Side-chain edits in a minibinder modelled against a beta/gamma crystallin domain

An exposed strand on a small protein poses a mixed chemical problem: its backbone offers hydrogen bonds, while the side chains around it alternate between greasy and charged. The target here, a beta/gamma crystallin 'Greek key' domain-containing protein from Pelobatoidea, presents such a strand between acidic loops and beside a short helix. The binder is a 77-residue miniprotein. All structures and binding outcomes are predictions drawn from modelled complexes, and none is measured.

Target sequence: MSGIELFSERDFKGDSVSLDADTADLRLAGFDNYTKSMRITGDPWVVFAEVSYKGEFKAYKEGDYASIPSFENKISSVRVVKGGLSDPEITVYEHVNYGGRAVTLKKNAEDLRTYGFDKMISSHKVSRGGWILYENTHYQGNKMLALAGDQVPNYVPLGWNDKVSSIKLISALAANE

Starting binder sequence: QQQFSADLNSPRARELLRQLEQIPERFDRNRRRPGHMRLRADGRQSSAEAAAIAEARELIREQNPIEAQLRQLEQQQ

Folding the sequences together gives this model.
Amino acid sequence: MSGIELFSERDFKGDSVSLDADTADLRLAGFDNYTKSMRITGDPWVVFAEVSYKGEFKAYKEGDYASIPSFENKISSVRVVKGGLSDPEITVYEHVNYGGRAVTLKKNAEDLRTYGFDKMISSHKVSRGGWILYENTHYQGNKMLALAGDQVPNYVPLGWNDKVSSIKLISALAANE
Amino acid sequence: QQQFSADLNSPRARELLRQLEQIPERFDRNRRRPGHMRLRADGRQSSAEAAAIAEARELIREQNPIEAQLRQLEQQQ
């Protein structure tokens, strides 16, 4: 049973909202840019600074966050990492619609040239965990988040076709009680 | 930057900004209607939650075009 509860004041005070699924626009709950503390139960959650899962993002494990130093009053959308962060797996494909050669990754790939896949990816599927795809090697440059259950058949309209050079597992913050 | 300020000072831009300024409080008031809001994957909701969600969607529908028009005005010379 995975969920996130957002609070308008630090220390779990003030107004609150409970969510158990991806929420693209926290205005739907009246909580856009309004969170100062939160509780996460079960699977980890990713918070985003903009609606529709855009902008700066940060992942948090299960726990009670009496304050959110880097994201206070900044959360506009949230996603759950269904199944958690263990046993991560992403498959990347040479062509759109999951065509051509494929590489399945279970760990960081700091330079896709090692797999003969540098700047070749046109689609992906994430079966488990959370992943960040980077434009440059060694986890540098523009980045795109990919979470368990994502199926992205065509990078072209996203502006990402043939641009990925490295892929890193997402790491989640833990509550410091 | 001066030309963006001039665009944002037009009567149309000022009206759009005035409309936009009222929206946050309307979201706040709406959120408090059911007391504690829950957004559930299975779609279950009380009648009060359903009403609040419907109003929130309407507020989003009002806000998005206002912001789009303001962005368009900022892009014009």
């Amino acid at each position: 049973m995975s969920g996130i509860e957002l609070f308008s004041e630090r220390d779990f005070k003030g107004d609150s909202v409970s969510l158990d699924a991806d929420t693209a626009d926290l205005r739907l709950a009246g909580f856009d840019n309004y969170t100062k503390s939160m509780r996460i139960t079960g699977d980890p959650w990713v918070v985003f600074a903009e609606v529709s899962y855009k902008g700066e993002f940060k992942a948090y494990k299960e726990g009670d966050y009496a304050s959110i130093p880097s994201f206070e009053n900044k959360i506009s959308s949230v996603r759950v990492v269904k199944g958690g962060l263990s046993d991560p797996e992403i498959t990347v494909y040479e062509h759109v619609n999951y065509g051509g050669r494929a590489v399945t990754l279970k760990k960081n790939a700091e330079d896709l040239r090692t797999y003969g896949f540098d700047k070749m990816i046109s689609s992906h599927k994430v079966s488990r965990g959370g992943w960040i795809l980077y434009e440059n090697t060694h986890y540098q440059g523009n980045k795109m988040l990919a979470l368990a259950g994502d199926q992205v058949p065509n990078y072209v309209p996203l502006g990402w076709n043939d641009k990925v050079s490295s892929i890193k597992l997402i790491s989640a913050l833990a509550a410091n009680e | 930057q001066q030309q963006f300020s001039a665009d944002l000072n037009s009567p149309r831009a000022r009206e759009l900004l005035r409309q936009l300024e009222q929206i946050p409080e309307r979201f706040d008031r709406n959120r408090r209607r059911p007391g504690h809001m829950r957004l559930r994957a299975d779609g279950r909701q009380s009648s009060a939650e359903a009403a609040a969600i419907a109003e929130a969607r309407e507020l989003i529908r009002e806000q998005n075009p206002i912001e789009a028009q303001l962005r368009q005005l900022e892009q014009q010379q």

In the starting model, a short binder strand carrying Met37 and Leu39 pairs with the target strand around Ser18. The binder's first helix brings Arg31 and Arg32 to target Asp15, and its second helix lies against target Arg27 and Leu28. Edits always refer to the binder. Each mutant is made from, and compared with, the best design so far, called the template.

The binder bearing M37F+R40D+I60A is predicted to stick to the target far worse than the template. No reliable pose emerges. In the template, binder Met37 packs on target Val17, Arg40 grazes target Asp20, and Ile60 rests on target Arg27. A rigid ring on the strand, an acid near an acid and a shortened helix side chain could each be costly, but their effects cannot be separated.

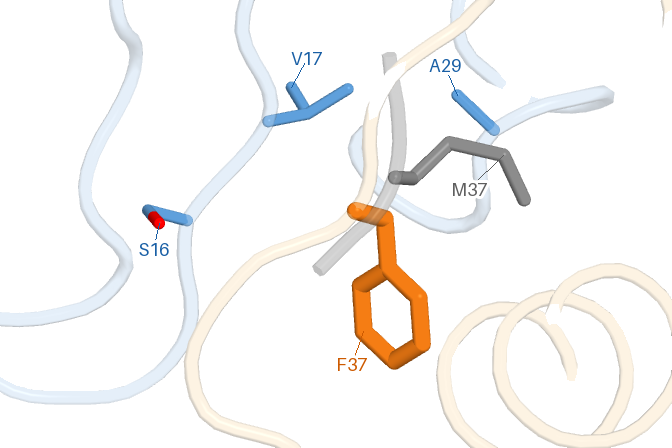
M37F near target Ser16, Val17 and Ala29, with the old side chain in gray, the new one in orange and target residues in blue. In every panel, a dashed line is a polar contact in that particular model; the discussion ignores those that don't recur across predictions.

Against the template, the R38L+A41M+R57I mutant loses heavily on predicted affinity. Its placement is uncertain. Binder Arg38 only brushes target Ser18 in the template, whereas the Ala41 backbone hydrogen-bonds to target Asp20 and Arg57 packs on target Leu28. Methionine may crowd the loop, or branched isoleucine may substitute poorly for arginine's long, flexible stem.

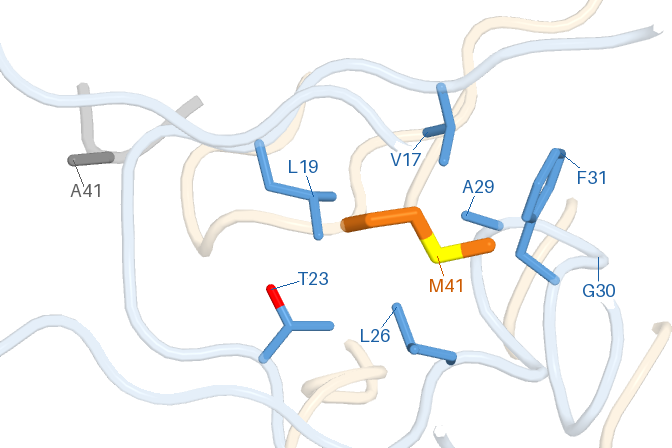
A41M overlaid on the template's pose, with target Val17, Leu19, Thr23, Leu26 and Phe31 among the residues drawn.

In the model, the D28Y+R31P mutant performs far worse than the template. It finds no dependable binding position. Binder Asp28 has no steady contact to lose, but Arg31 forms a salt bridge with target Asp15, hydrogen-bonds to the target Gly30 backbone and packs on target Phe31 and Tyr34. Proline lacks that charge and reach and tends to disrupt helices, making it the likelier cause.

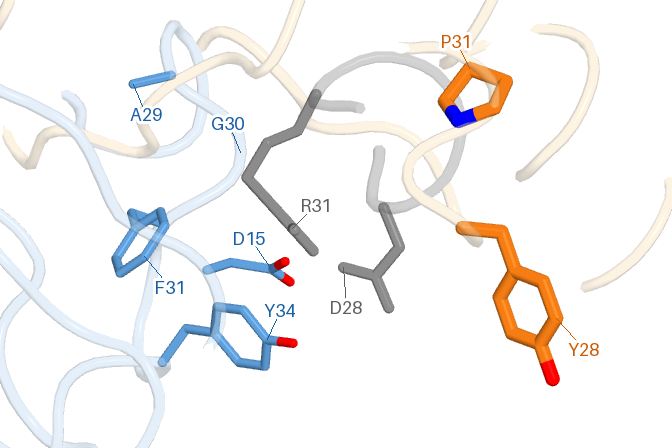
R31P and D28Y overlaid on the template's pose near target Asp15, Gly30, Phe31 and Tyr34.

H36D+I60V is expected to weaken binding sharply. The complex is not modelled with confidence. In the template, binder His36 hydrogen-bonds to target Ser16 and Ser18 and packs on target Val17. Aspartate would remove the ring and bring negative charge near target Glu5, while valine shortens the side chain resting on target Arg27.

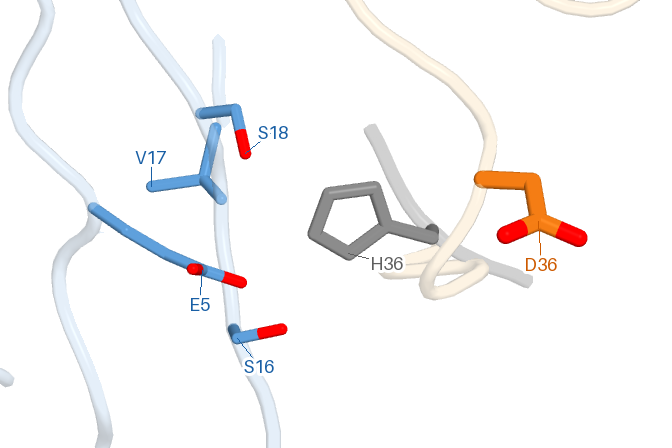
H36D overlaid on the template's pose near target Glu5, Ser16, Val17 and Ser18.

For the H36W+A41I+R57N mutant, predicted affinity falls steeply relative to the template. Again the pose is unresolved. Tryptophan keeps a ring at binder position 36 but is larger and cannot reproduce histidine's hydrogen-bonding pattern. Isoleucine adds bulk to the loop beside target Asp20, and asparagine offers little to pack on target Leu28. Any of these might contribute.

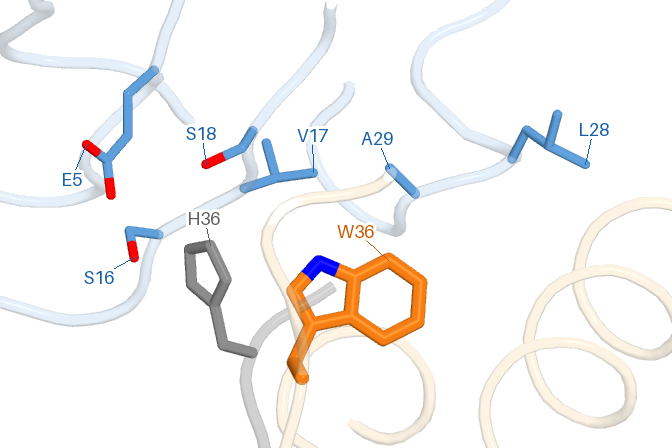
H36W overlaid on the template's pose, with target Glu5, Ser16, Val17, Ser18, Leu28 and Ala29.

The binder bearing P24Y+R61V is predicted to hold the target better than the template, and it becomes the new template. Neither position makes steady contact before or after. Elsewhere, binder Ile60 gains packing on target Leu28 as Ile53 loses it, and Leu39 gives up its backbone hydrogen bond with target Asp20. Removing a proline may steady the first helix, but the contacts do not explain the gain.

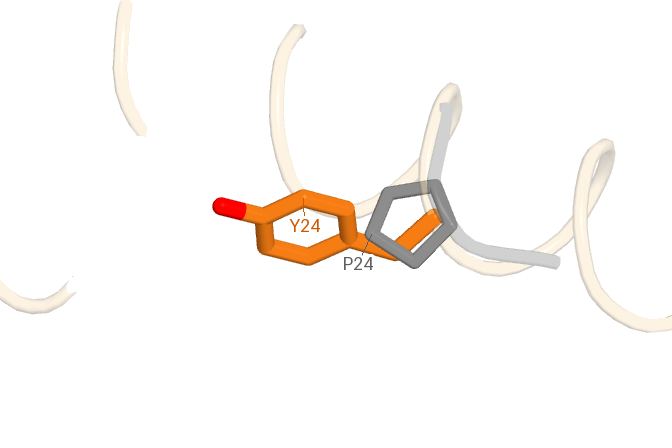
P24Y, with no target residue close enough to be drawn.

Against this template, the Q2R+R40P+A41G mutant loses badly on computed affinity. Binder position 2 stops grazing target Asn33, Pro40 barely reaches target Leu19, and Gly41 lacks the backbone hydrogen bond to target Asp20. Further along the binder, Arg31 stops packing on target Asp15, His36 loses its bond to target Ser16, and Met37 unpairs from target Ser18. A constrained proline next to a flexible glycine may distort the end of the strand.

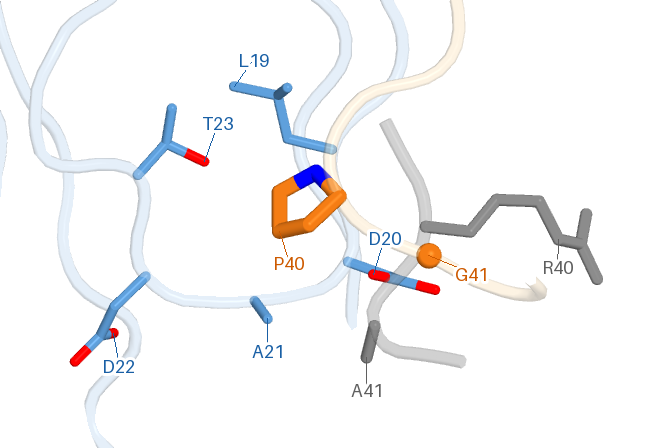
R40P and A41G beside target Leu19, Asp20, Ala21, Asp22 and Thr23.

The Q2R+N30M+I53V mutant is predicted to outperform the template, and all its edits are carried forward. Binder Arg2 makes no steady contact, and Val53 grazes target Leu28 as isoleucine did. Met30 now lightly touches the target from Arg27 to Gly30, where asparagine had no lasting contact. Extra nonpolar cover may help, although no edit is isolated. Q2R is evidently compatible with a gain.

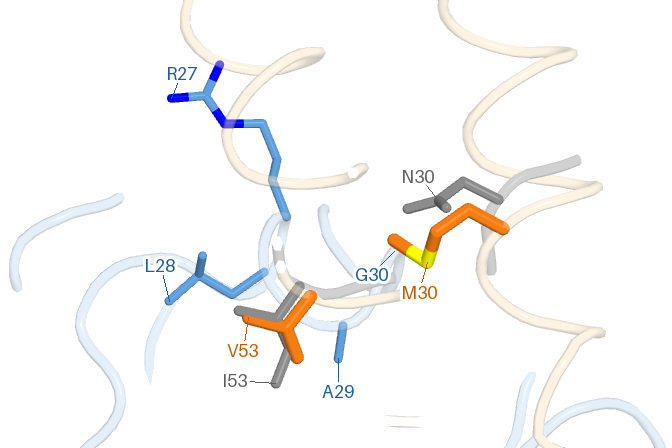
N30M and I53V near target Arg27, Leu28, Ala29 and Gly30.

Q1M+R29E+Q45Y greatly weakens predicted binding. Binder Met1 skims target Asp32 and Asn33, much as glutamine skimmed Asp32, and positions 29 and 45 remain without steady contacts. However, binder Arg31 and Arg32 both lose their salt bridges to target Asp15, and Arg31 stops packing on it. The charge reversal at nearby position 29 may divert these arginines or disfavor approach to an acidic surface.

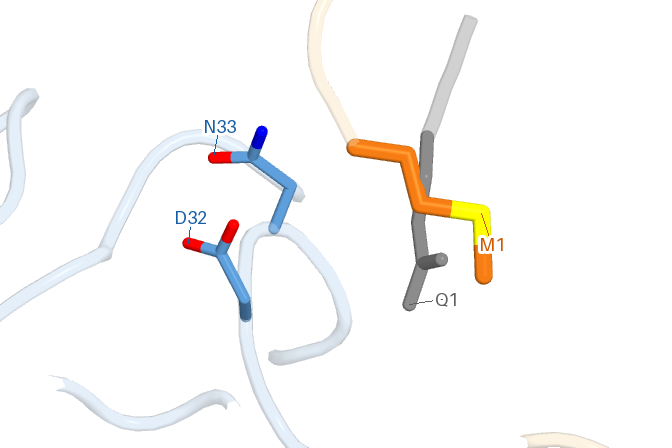
Q1M near target Asp32 and Asn33.

For the Q1M+A41G+Q75A mutant, predicted affinity stays about level, and the template is retained. Binder Met1 again skims target Asp32 and Asn33, Gly41 keeps the backbone hydrogen bond to target Asp20, and position 75 has no steady contact. A backbone bond needs no side chain, which may explain the tolerance for glycine. Q1M and A41G thus seem unlikely to account alone for the earlier losses.

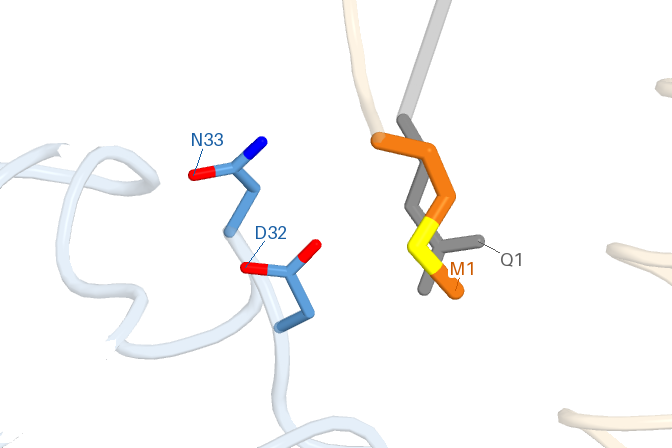
Q1M shown with target Asp32 and Asn33.

The binder bearing Q1M+R40P is expected to bind far less well than the template. Binder Met1 actually packs on target Asp32 and makes a backbone hydrogen bond to target Asn33, while Pro40 grazes target Asp20 as arginine did. These contacts do not explain the loss. Since Q1M appears in a neutral mutant, suspicion falls on proline, which restricts the backbone just beyond the paired strand.

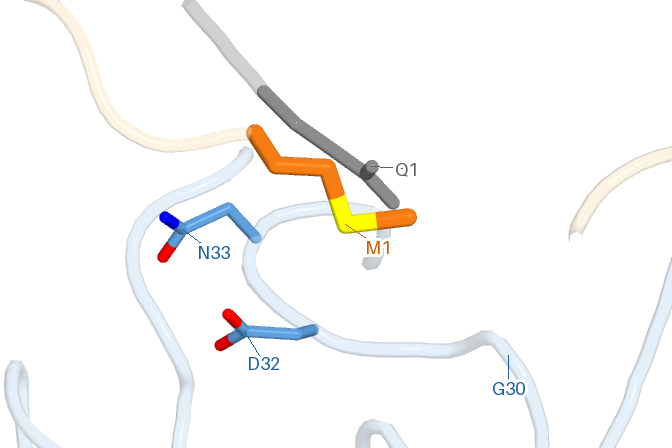
Q1M beside target Gly30, Asp32 and Asn33.

Against the template, the R31K+R38Y+A41R mutant loses by a wide margin on predicted affinity. No credible pose is obtained. Lysine preserves the charge of binder Arg31 but lacks the flat, branched tip suited to bonding with target Asp15, Gly30 and Tyr34 together. Tyrosine near target Ser18 and arginine near target Asp20 also add bulk, so the loss cannot be assigned to lysine alone.

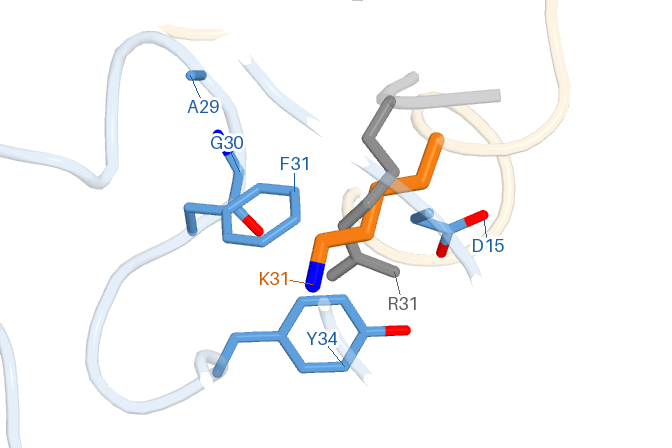
R31K overlaid on the template's pose near target Asp15, Gly30, Phe31 and Tyr34.

The A41G+Q63L+R71Y mutant performs far worse than the template in the prediction. Binder Gly41 still bonds to target Asp20, and position 71 has no steady contact. Leu63 cannot make glutamine's hydrogen bond to target Arg27 and barely reaches it. Binder Phe27 gains packing on target Gly30, while Arg32 loses its salt bridge to target Asp15. With A41G tolerated earlier, losing a polar partner for target Arg27 is a plausible cause.

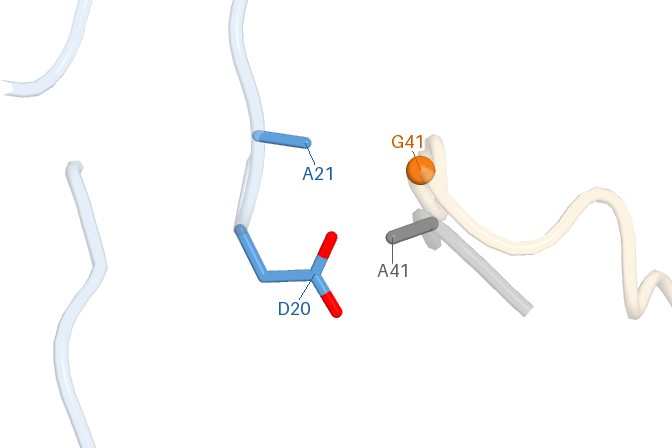
A41G beside target Asp20 and Ala21.

G35Y+L39V+I60V leaves predicted binding roughly as it is, and the template stands. Binder Tyr35, unlike glycine, packs on target Asp15 and Phe31 and hydrogen-bonds to the target backbone at Ser16 and Ala29. Val39 keeps its hold on target Ser18 and Leu19 and adds a backbone bond with target Asp20, but no longer packs on target Leu28 or Ala29. Val60 retains target Arg27 and releases Leu28.

Nearby, binder Arg33 takes over the salt bridge from Arg32, and Arg31 stops packing on target Asp15 and Phe31. Gains and losses appear to cancel. The tolerance for I60V here also points to H36D as the likelier problem in their earlier pairing.

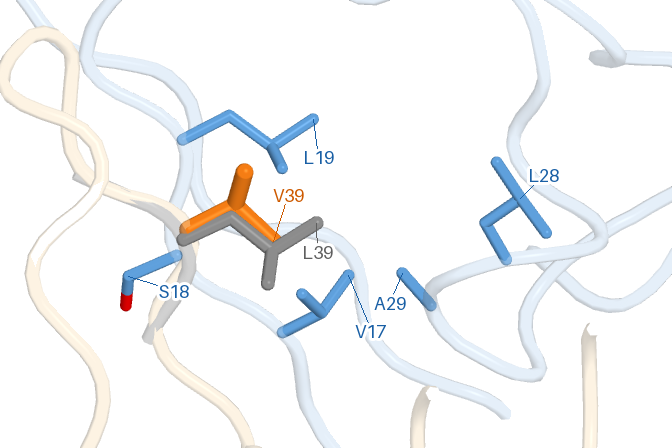
L39V near target Val17, Ser18, Leu19, Leu28 and Ala29.

For the R31H+R38N+L39I mutant, computed affinity drops far below that of the template. Its position on the target is unsettled. Histidine is shorter than binder Arg31 and mostly neutral, so it is a poor match for target Asp15. Asparagine at position 38 is less suited to a strand, and isoleucine reshapes the side chain against target Leu19. As valine was accommodated at position 39, branching there seems an insufficient explanation.

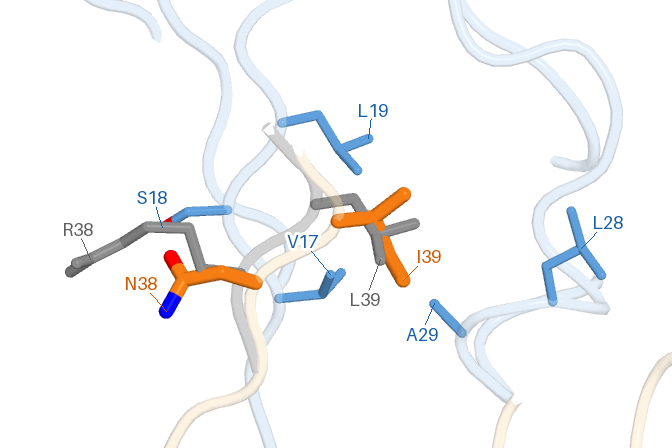
L39I and R38N overlaid on the template's pose near target Val17, Ser18, Leu19, Leu28 and Ala29.

The binder bearing A6P+D7S+P34A is predicted to grip the target better than the template and replaces it. None of these positions makes steady contact, old or new. Binder Phe27 gains packing on target Gly30, while Arg32 loses its salt bridge to target Asp15 and Met37 its packing on target Val17. The contacts offer no clear reason for the gain, which may come from altered backbone preferences or removal of a negative charge.

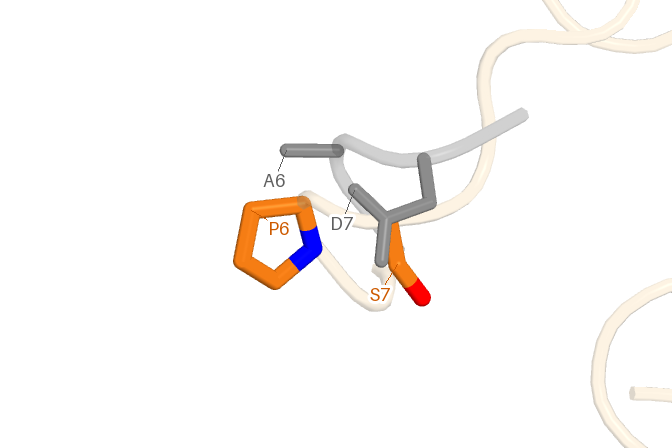
A6P and D7S, with no target residue near enough to be drawn.

Against the template, the M30D+H36M+M37S mutant loses severely on predicted affinity. No trustworthy pose results. Aspartate puts a charge where binder Met30 skims target Ala29 and Gly30. Methionine cannot replace the hydrogen bonds of binder His36 to target Ser16 and Ser18, and serine is probably too small to match the packing of Met37 on target Ala29. The individual costs are unknown.

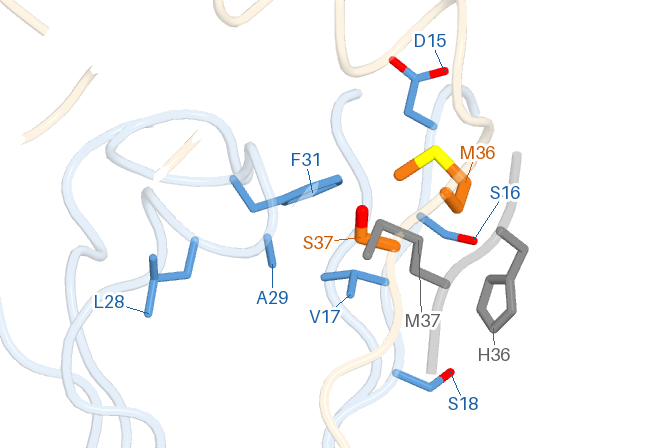
H36M and M37S overlaid on the template's pose, with target Asp15, Ser16, Val17, Ser18 and Ala29 among the residues drawn.

The best design overall carries Q2R+A6P+D7S+P24Y+N30M+P34A+I53V+R61V. Its interface is modelled with confidence, and it is predicted to bind far better than the starting binder.

Final binder sequence: QRQFSPSLNSPRARELLRQLEQIYERFDRMRRRAGHMRLRADGRQSSAEAAAVAEARELIVEQNPIEAQLRQLEQQQ

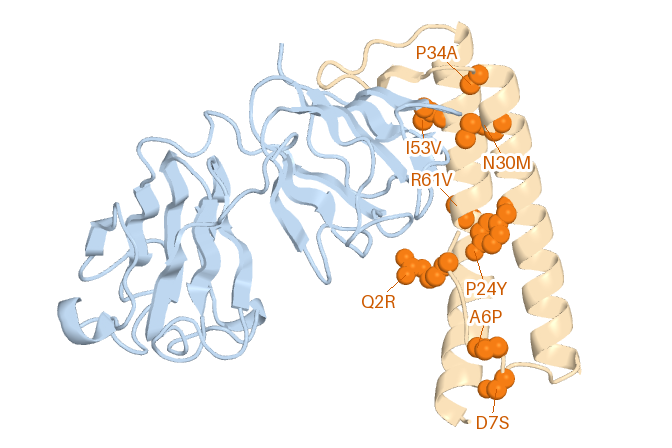
The final complex, with the target in pale blue, the binder in pale orange and side chains that differ from the start as orange spheres.

The predictions favor keeping the central contacts and editing around them. On the binder, they favor arginine at position 31 for target Asp15, Gly30, Phe31 and Tyr34, and histidine at 36 for target Ser16 and Ser18. Every mutant replacing either fares far worse, though always with other edits present. The salt bridge from binder Arg32 appears dispensable.

Binder positions 37 and 39 suit nonpolar side chains that preserve backbone pairing with target Ser18 and cover target Leu19 and Ala29. Position 41 suits a small residue whose backbone reaches target Asp20. At the target helix, the models favor nonpolar packing on Arg27 and Leu28 from binder Phe27, Ala56, the stem of Arg57 and Ile60, with polar Gln63 and Asn64 hydrogen-bonding to target Arg27.

On the evidence of these combined edits, the predictions disfavor proline at binder positions 31 and 40, bulk at 41, leucine at 63, and new acidic residues at 29, 30, 36 or 40.